The target is a DUF4160 domain-containing protein from Alphaproteobacteria. Its binding site consists of a helix near the C-terminus and the neighbouring loops, a surface that mixes aromatic, aliphatic and charged side chains.

Target sequence: MPTIAIVDGVVLMIHLRDHLPPHLHAKIAGFEAQISIATGDVLNGSLPPAKRKRVQDWLATHRGEVAFVWSEIRAGRYAGGMIE

The starting design, a helical minibinder of 76 residues: MERMSKRPREQLRKSYREYGREAIEDMVETGLASAISPEQLRVELLDALEAPEEYEPIKQEAVARYEARKAAGEDD

Here is the predicted structure of the unmutated complex.
Amino acid sequence: MPTIAIVDGVVLMIHLRDHLPPHLHAKIAGFEAQISIATGDVLNGSLPPAKRKRVQDWLATHRGEVAFVWSEIRAGRYAGGMIE
Amino acid sequence: MERMSKRPREQLRKSYREYGREAIEDMVETGLASAISPEQLRVELLDALEAPEEYEPIKQEAVARYEARKAAGEDD
Repeated sequence: MPTIAIVDGVVLMIHLRDHLPPHLHAKIAGFEAQISIATGDVLNGSLPPAKRKRVQDWLATHRGEVAFVWSEIRAGRYAGGMIE
Repeated sequence: MERMSKRPREQLRKSYREYGREAIEDMVETGLASAISPEQLRVELLDALEAPEEYEPIKQEAVARYEARKAAGEDD
């Protein structure tokens, strides 16, 4: 499960073969959540509220980049690295 | 919708060079599934293509694949 970014200590990952709609997995200190790439909504799980807001704000300005990385991971073409 | 930063744009172009139009189609389809229209990504998509006139047919194919997948219930 590739890590695509670390935002304020929250590790953001994309699973291979995940179900649509496209989403991120976010993990920090025993918390896990699935976050919609389209809306930023928490689809499953939870994060501490301050961390959730940081990730949501970050995603709002990186949605295109995240969608691109998601499409490449799903196709097996991802070269690695993280979105900064 | 914000435009992609410079590095992801260059990676999209690289994927086009290595894998052909399928890379562009995949990006359009994934964008649609992420509520990002092809119009919001137009500059990046056109920049990745060697022949900009191919954009509209590629976009139409990706939209058709997205709509067909939705209608077939391939999403959860």

Every structure and every effect on binding described here came from computational prediction, and none was measured. Each edit was made in the binder and judged against the parent sequence, meaning the best design up to that point.

## Trial 1: p.Met27Ser

According to the model, p.Met27Ser probably did not alter affinity for the target. Met27, in the binder's second helix, lay against target Phe68, and serine kept that contact. Binder Ser34 and Ala35 lost their backbone hydrogen bonds to target Arg63, while binder Leu12, Thr30 and Leu41 gained contacts, so the shifts may have offset one another. The edit was not retained.

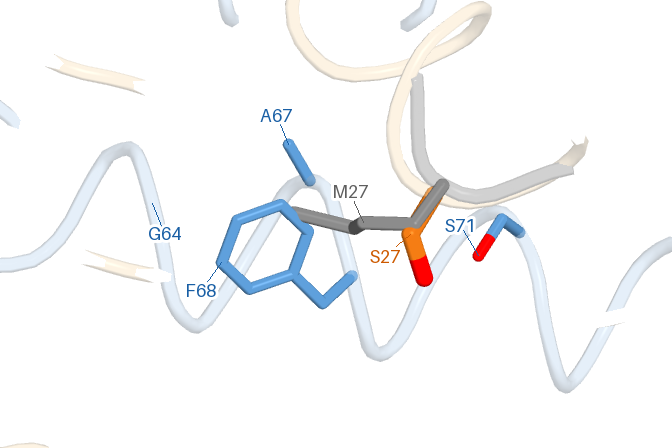
The p.Met27Ser edit, with the old side chain in gray, the new one in orange, and target Gly64, Ala67, Phe68 and Ser71 in blue. The close-ups each come from a single predicted structure, whose polar contacts are dashed; the text goes by what most predictions agree on, which may be fewer bonds.

## Trial 2: p.Ala23Tyr

For p.Ala23Tyr, the prediction was much weaker affinity. Ala23, in helix 2, only grazed target Arg77, and with tyrosine there the binder could not be placed reliably. The ring may have needed more room than the position offered.

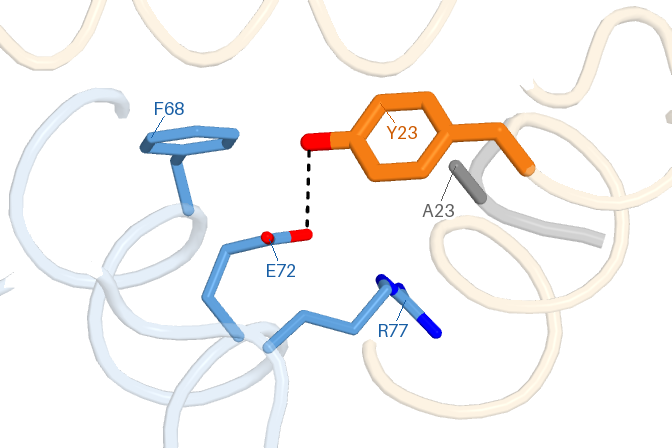
The p.Ala23Tyr edit beside target Phe68, Glu72 and Arg77.

## Trial 3: p.Ser5Arg

The p.Ser5Arg variant was expected to bind about as well as the parent sequence. Ser5, in the N-terminal loop, hydrogen-bonded to target Glu65 through both backbone and side chain. Arginine merely brushed that glutamate, and binder Met4 lost its contact with it, which suggests that these interactions contributed little. Serine stayed.

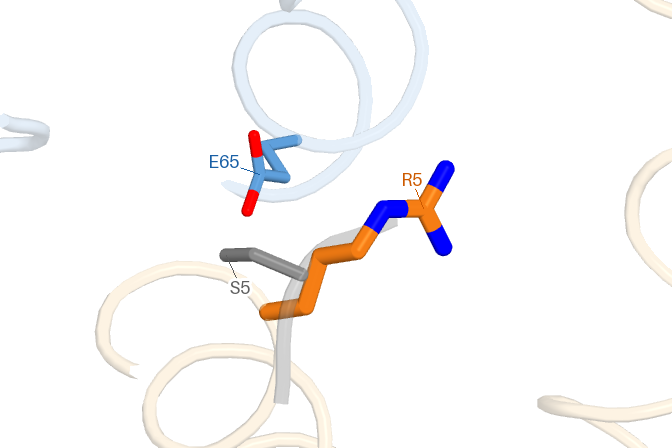
The p.Ser5Arg edit with target Glu65.

## Trial 4: p.Ser34Arg

The edit p.Ser34Arg left the binder's modelled hold on the target far looser. Ser34, at the end of helix 2, had made a backbone hydrogen bond to target Arg63; the variant had no dependable placement. A long cationic side chain may have been crowded here, or repelled by that arginine.

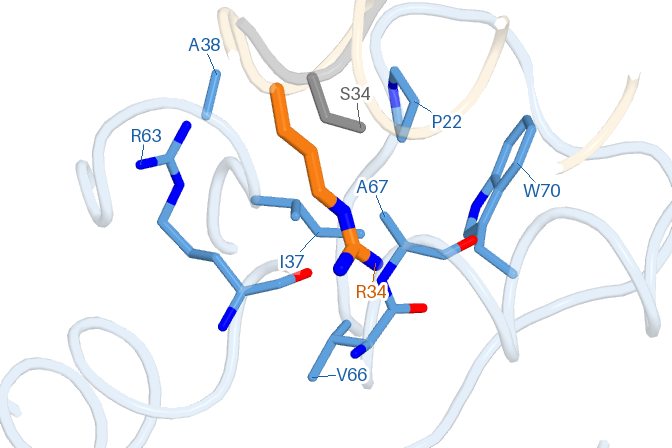
The p.Ser34Arg variant laid onto the parent sequence's pose, near target Pro22, Ile37, Ala38, Arg63 and Trp70.

## Trial 5: p.Ala35Trp

By the model's estimate, p.Ala35Trp probably lowered affinity sharply. Ala35, in the loop after helix 2, also bonded to target Arg63 through its backbone. With tryptophan the complex became uncertain, plausibly because a loop lying so close to the target could not accommodate an indole.

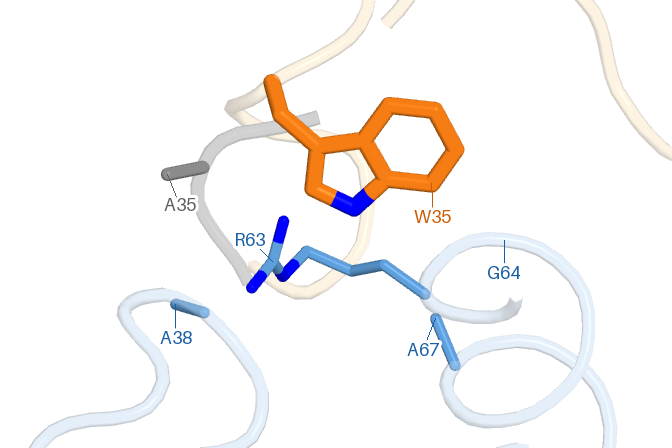
The p.Ala35Trp edit among target Ala38, Arg63, Gly64 and Ala67.

## Trial 6: p.Arg69Tyr

As for p.Arg69Tyr, it greatly weakened predicted affinity. Binder Arg69, in helix 4, had rested against target Leu20, and the variant gave no trustworthy binding geometry. That peripheral contact does not readily explain so large a loss.

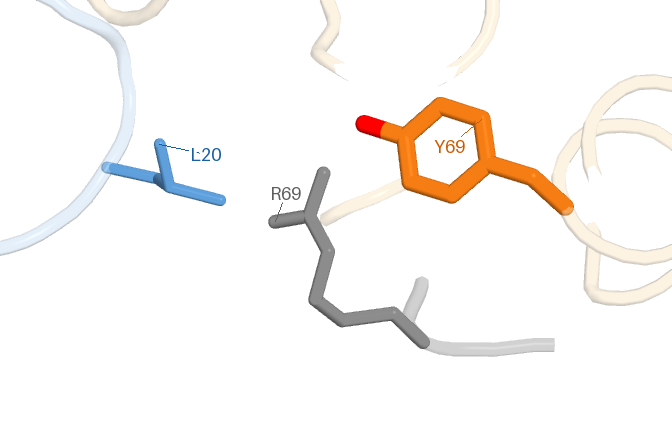
The p.Arg69Tyr variant superposed on the parent sequence's pose, with target Leu20.

## Trial 7: p.Ile36Asp

The p.Ile36Asp variant was predicted to bind far worse. Ile36, in the loop after helix 2, leaned on target Arg63. Aspartate could in principle pair with arginine, yet no well-defined complex emerged, suggesting that nonpolar contact with the arginine's aliphatic stem mattered more than complementary charge.

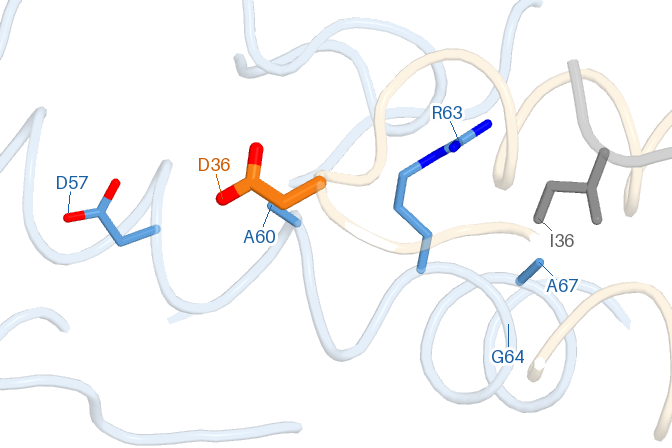
The p.Ile36Asp variant overlaid on the parent sequence's pose, with target Asp57, Ala60, Arg63, Gly64 and Ala67.

## Trial 8: p.Ile36Arg

With p.Ile36Arg, the computed grip on the target was much looser than that of the parent sequence. The isoleucine's contact with target Arg63 again gave way to an uncertain placement. Since both charges fared badly, loss of the hydrophobic side chain was the likeliest common cause.

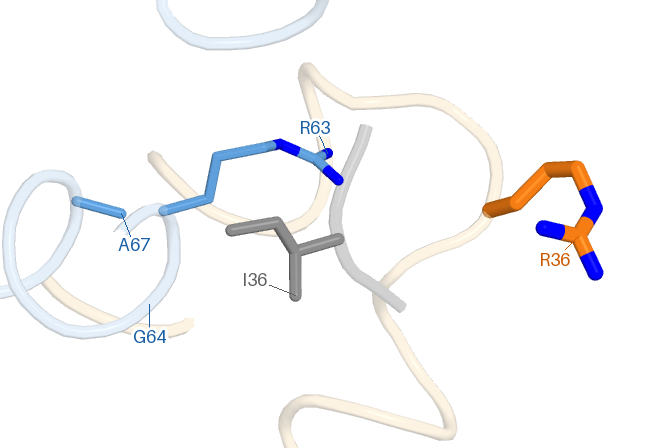
The p.Ile36Arg variant laid onto the parent sequence's pose, beside target Arg63, Gly64 and Ala67.

## Trial 9: p.Ala23Glu

The model indicated that p.Ala23Glu probably reduced affinity a great deal. Ala23 lay just within reach of target Arg77, but glutamate yielded no reliable complex in which a salt bridge could be judged. Taken with the tyrosine result, this pointed to a size limit, perhaps compounded by repulsion from target Glu72.

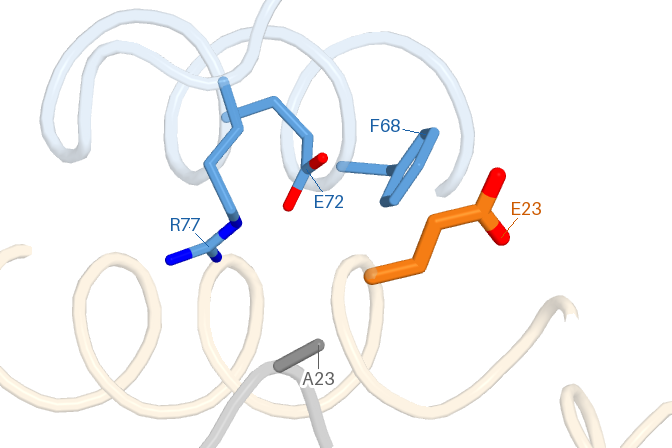
The p.Ala23Glu variant superposed on the parent sequence's pose, with target Phe68, Glu72 and Arg77.

## Trial 10: p.Asp75Glu

In the case of p.Asp75Glu, predicted affinity stayed essentially as it was. Asp75, in the C-terminal tail, made only glancing contact with target Leu20, and glutamate found no consistent partner. A conservative swap at the fringe presumably had little to act on, and it was not carried forward.

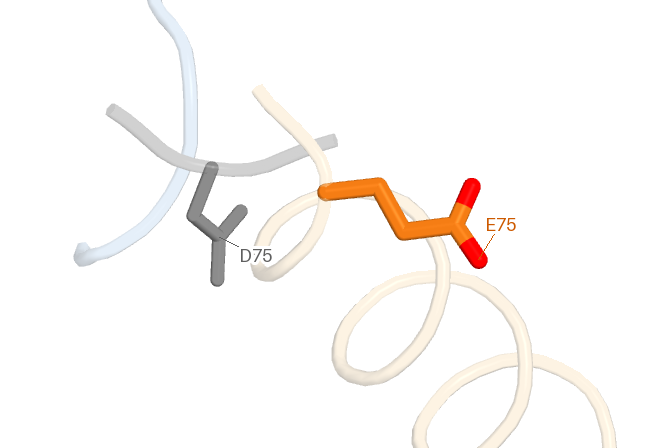
The p.Asp75Glu edit, with the old binder laid onto the new pose and no target residue near enough to draw.

## Trial 11: p.Pro8Glu

The p.Pro8Glu variant was modelled as a far poorer binder. Pro8, early in helix 1, lightly touched target Glu65 and Phe68, whereas the variant's position on the target was unresolved. A carboxylate would probably be ill suited to a spot between another acid and an aromatic ring.

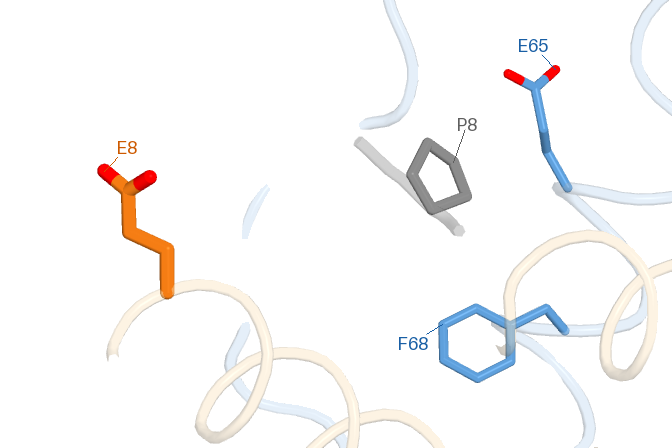
The p.Pro8Glu variant overlaid on the parent sequence's pose, near target Glu65 and Phe68.

## Trial 12: p.Thr30Tyr

The edit p.Thr30Tyr loosened the predicted hold, though less severely than the earlier losses. Thr30, in helix 2, nestled among target Ala67, Trp70 and Ser71. The tyrosine variant could not be positioned with confidence, perhaps because its ring overfilled a space that suited threonine.

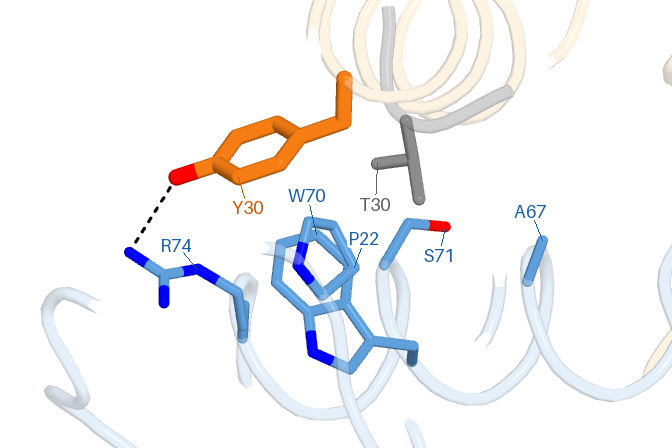
The p.Thr30Tyr edit among target Pro22, Ala67, Trp70, Ser71 and Arg74.

## Trial 13: p.Tyr19Ile

Going by the model, p.Tyr19Ile probably cut affinity steeply. Tyr19, in helix 1, lay against target Arg77, and isoleucine left the binding mode undetermined. An aromatic ring can offer a guanidinium group a cation–π interaction that an aliphatic side chain cannot, which may account for the loss. The starting design remained the parent sequence.

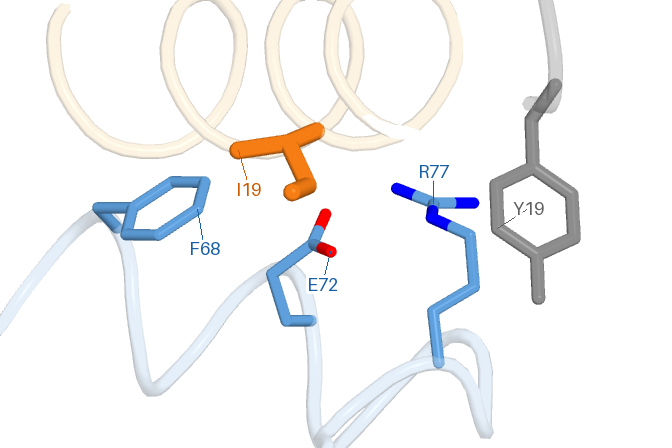
The p.Tyr19Ile variant laid onto the parent sequence's pose, with target Phe68, Glu72 and Arg77.

## Trial 14: p.Met27Phe

For p.Met27Phe, the prediction was a large improvement in affinity, and the variant became the parent sequence. Like methionine, phenylalanine sat against target Phe68. Elsewhere, binder Glu22 gained a salt bridge to target Arg77, binder Thr30 and Ile36 reached target Pro22 and Gly64 respectively, and binder Ala35 lost its backbone bond to target Arg63. Since serine and methionine had performed alike, the gain likely reflected ring-to-ring packing more than size alone.

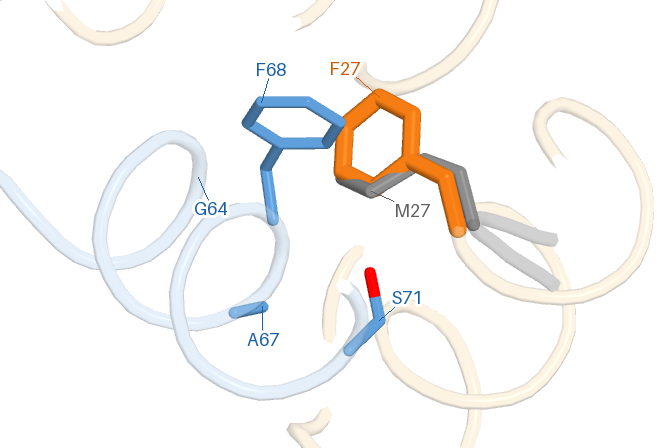
The p.Met27Phe edit beside target Gly64, Ala67, Phe68 and Ser71.

## Trial 15: p.Pro8Leu

The p.Pro8Leu variant was expected to bind far better than the Phe27 parent sequence, and replaced it. In that background Pro8 contacted target Val69, whereas leucine spanned target Glu65, Phe68 and Val69. Nearby, binder Met1 met target Arg63, binder Glu2 formed a backbone-to-backbone hydrogen bond with target Thr61, and binder Arg7 hydrogen-bonded to target Tyr78, although binder Ser5 lost its side-chain bond to target Glu65. Given glutamate's earlier result, this patch seemed to reward a nonpolar side chain with more reach than proline.

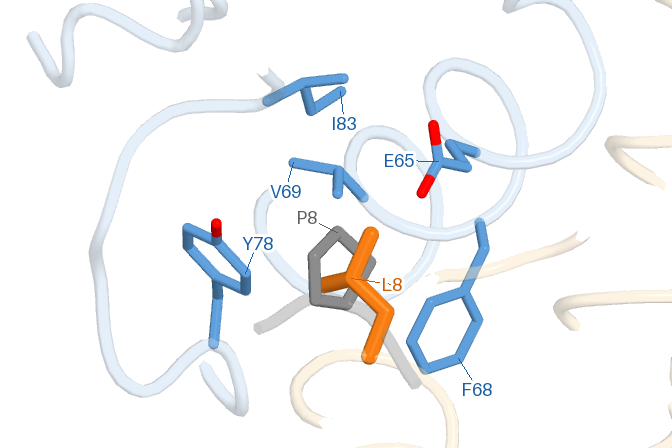
The p.Pro8Leu edit among target Glu65, Phe68, Val69, Tyr78 and Ile83.

## Trial 16: p.Met1Gly

The edit p.Met1Gly left the computed hold much as it was. The N-terminal Met1 had lain against target Thr61 and Arg63, while glycine only skimmed target Thr61, His62 and Glu65, and binder Ile36 lost contact with target Gly64. The methionine side chain therefore appeared dispensable, and the parent sequence stood.

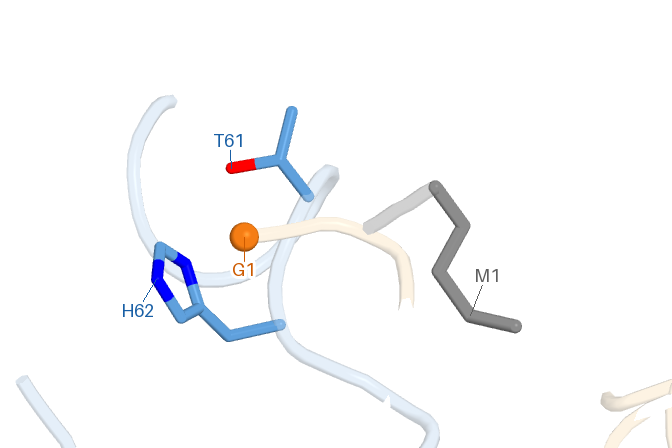
The p.Met1Gly edit, with the old binder laid onto the new pose, near target Thr61 and His62.

## The best design and what the predictions favor

The best design carried p.Met27Phe and p.Pro8Leu. It was predicted to bind far better than the start, with a confidently modelled interface.

Its sequence: MERMSKRLREQLRKSYREYGREAIEDFVETGLASAISPEQLRVELLDALEAPEEYEPIKQEAVARYEARKAAGEDD

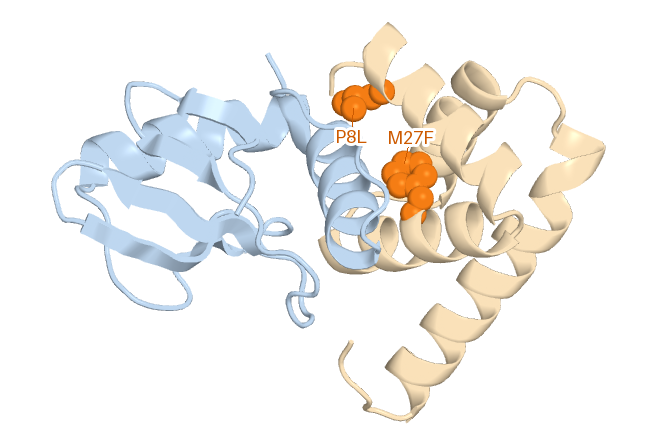
The whole final complex, with the target in pale blue, the binder in pale orange, and the side chains changed by p.Pro8Leu and p.Met27Phe as orange spheres.

The predictions favored a binder that surrounds target Phe68 with nonpolar side chains, above all an aromatic ring at position 27 and a leucine at position 8, supported by binder Met4 and Leu12. Polar contacts bordered this core. Binder Gln11 and Ser15 hydrogen-bonded to target Glu72, binder Arg7 and Gln11 engaged the target's C-terminal loop, and target Arg77 met binder Tyr19, Glu22 and Asp26. The model also preferred an aromatic residue at binder position 19, a hydrophobic one at 36, and compact ones at 23, 30, 34 and 35.

The edits to avoid, on these predictions, were larger side chains at those compact positions, either charge at 36, an acid at 8, and loss of the ring at 19. Tyrosine at binder position 69 was also disfavored, although that position lay outside the final interface. Positions 1, 5 and 75, near the binder's ends, tolerated the edits tried but gained nothing from them.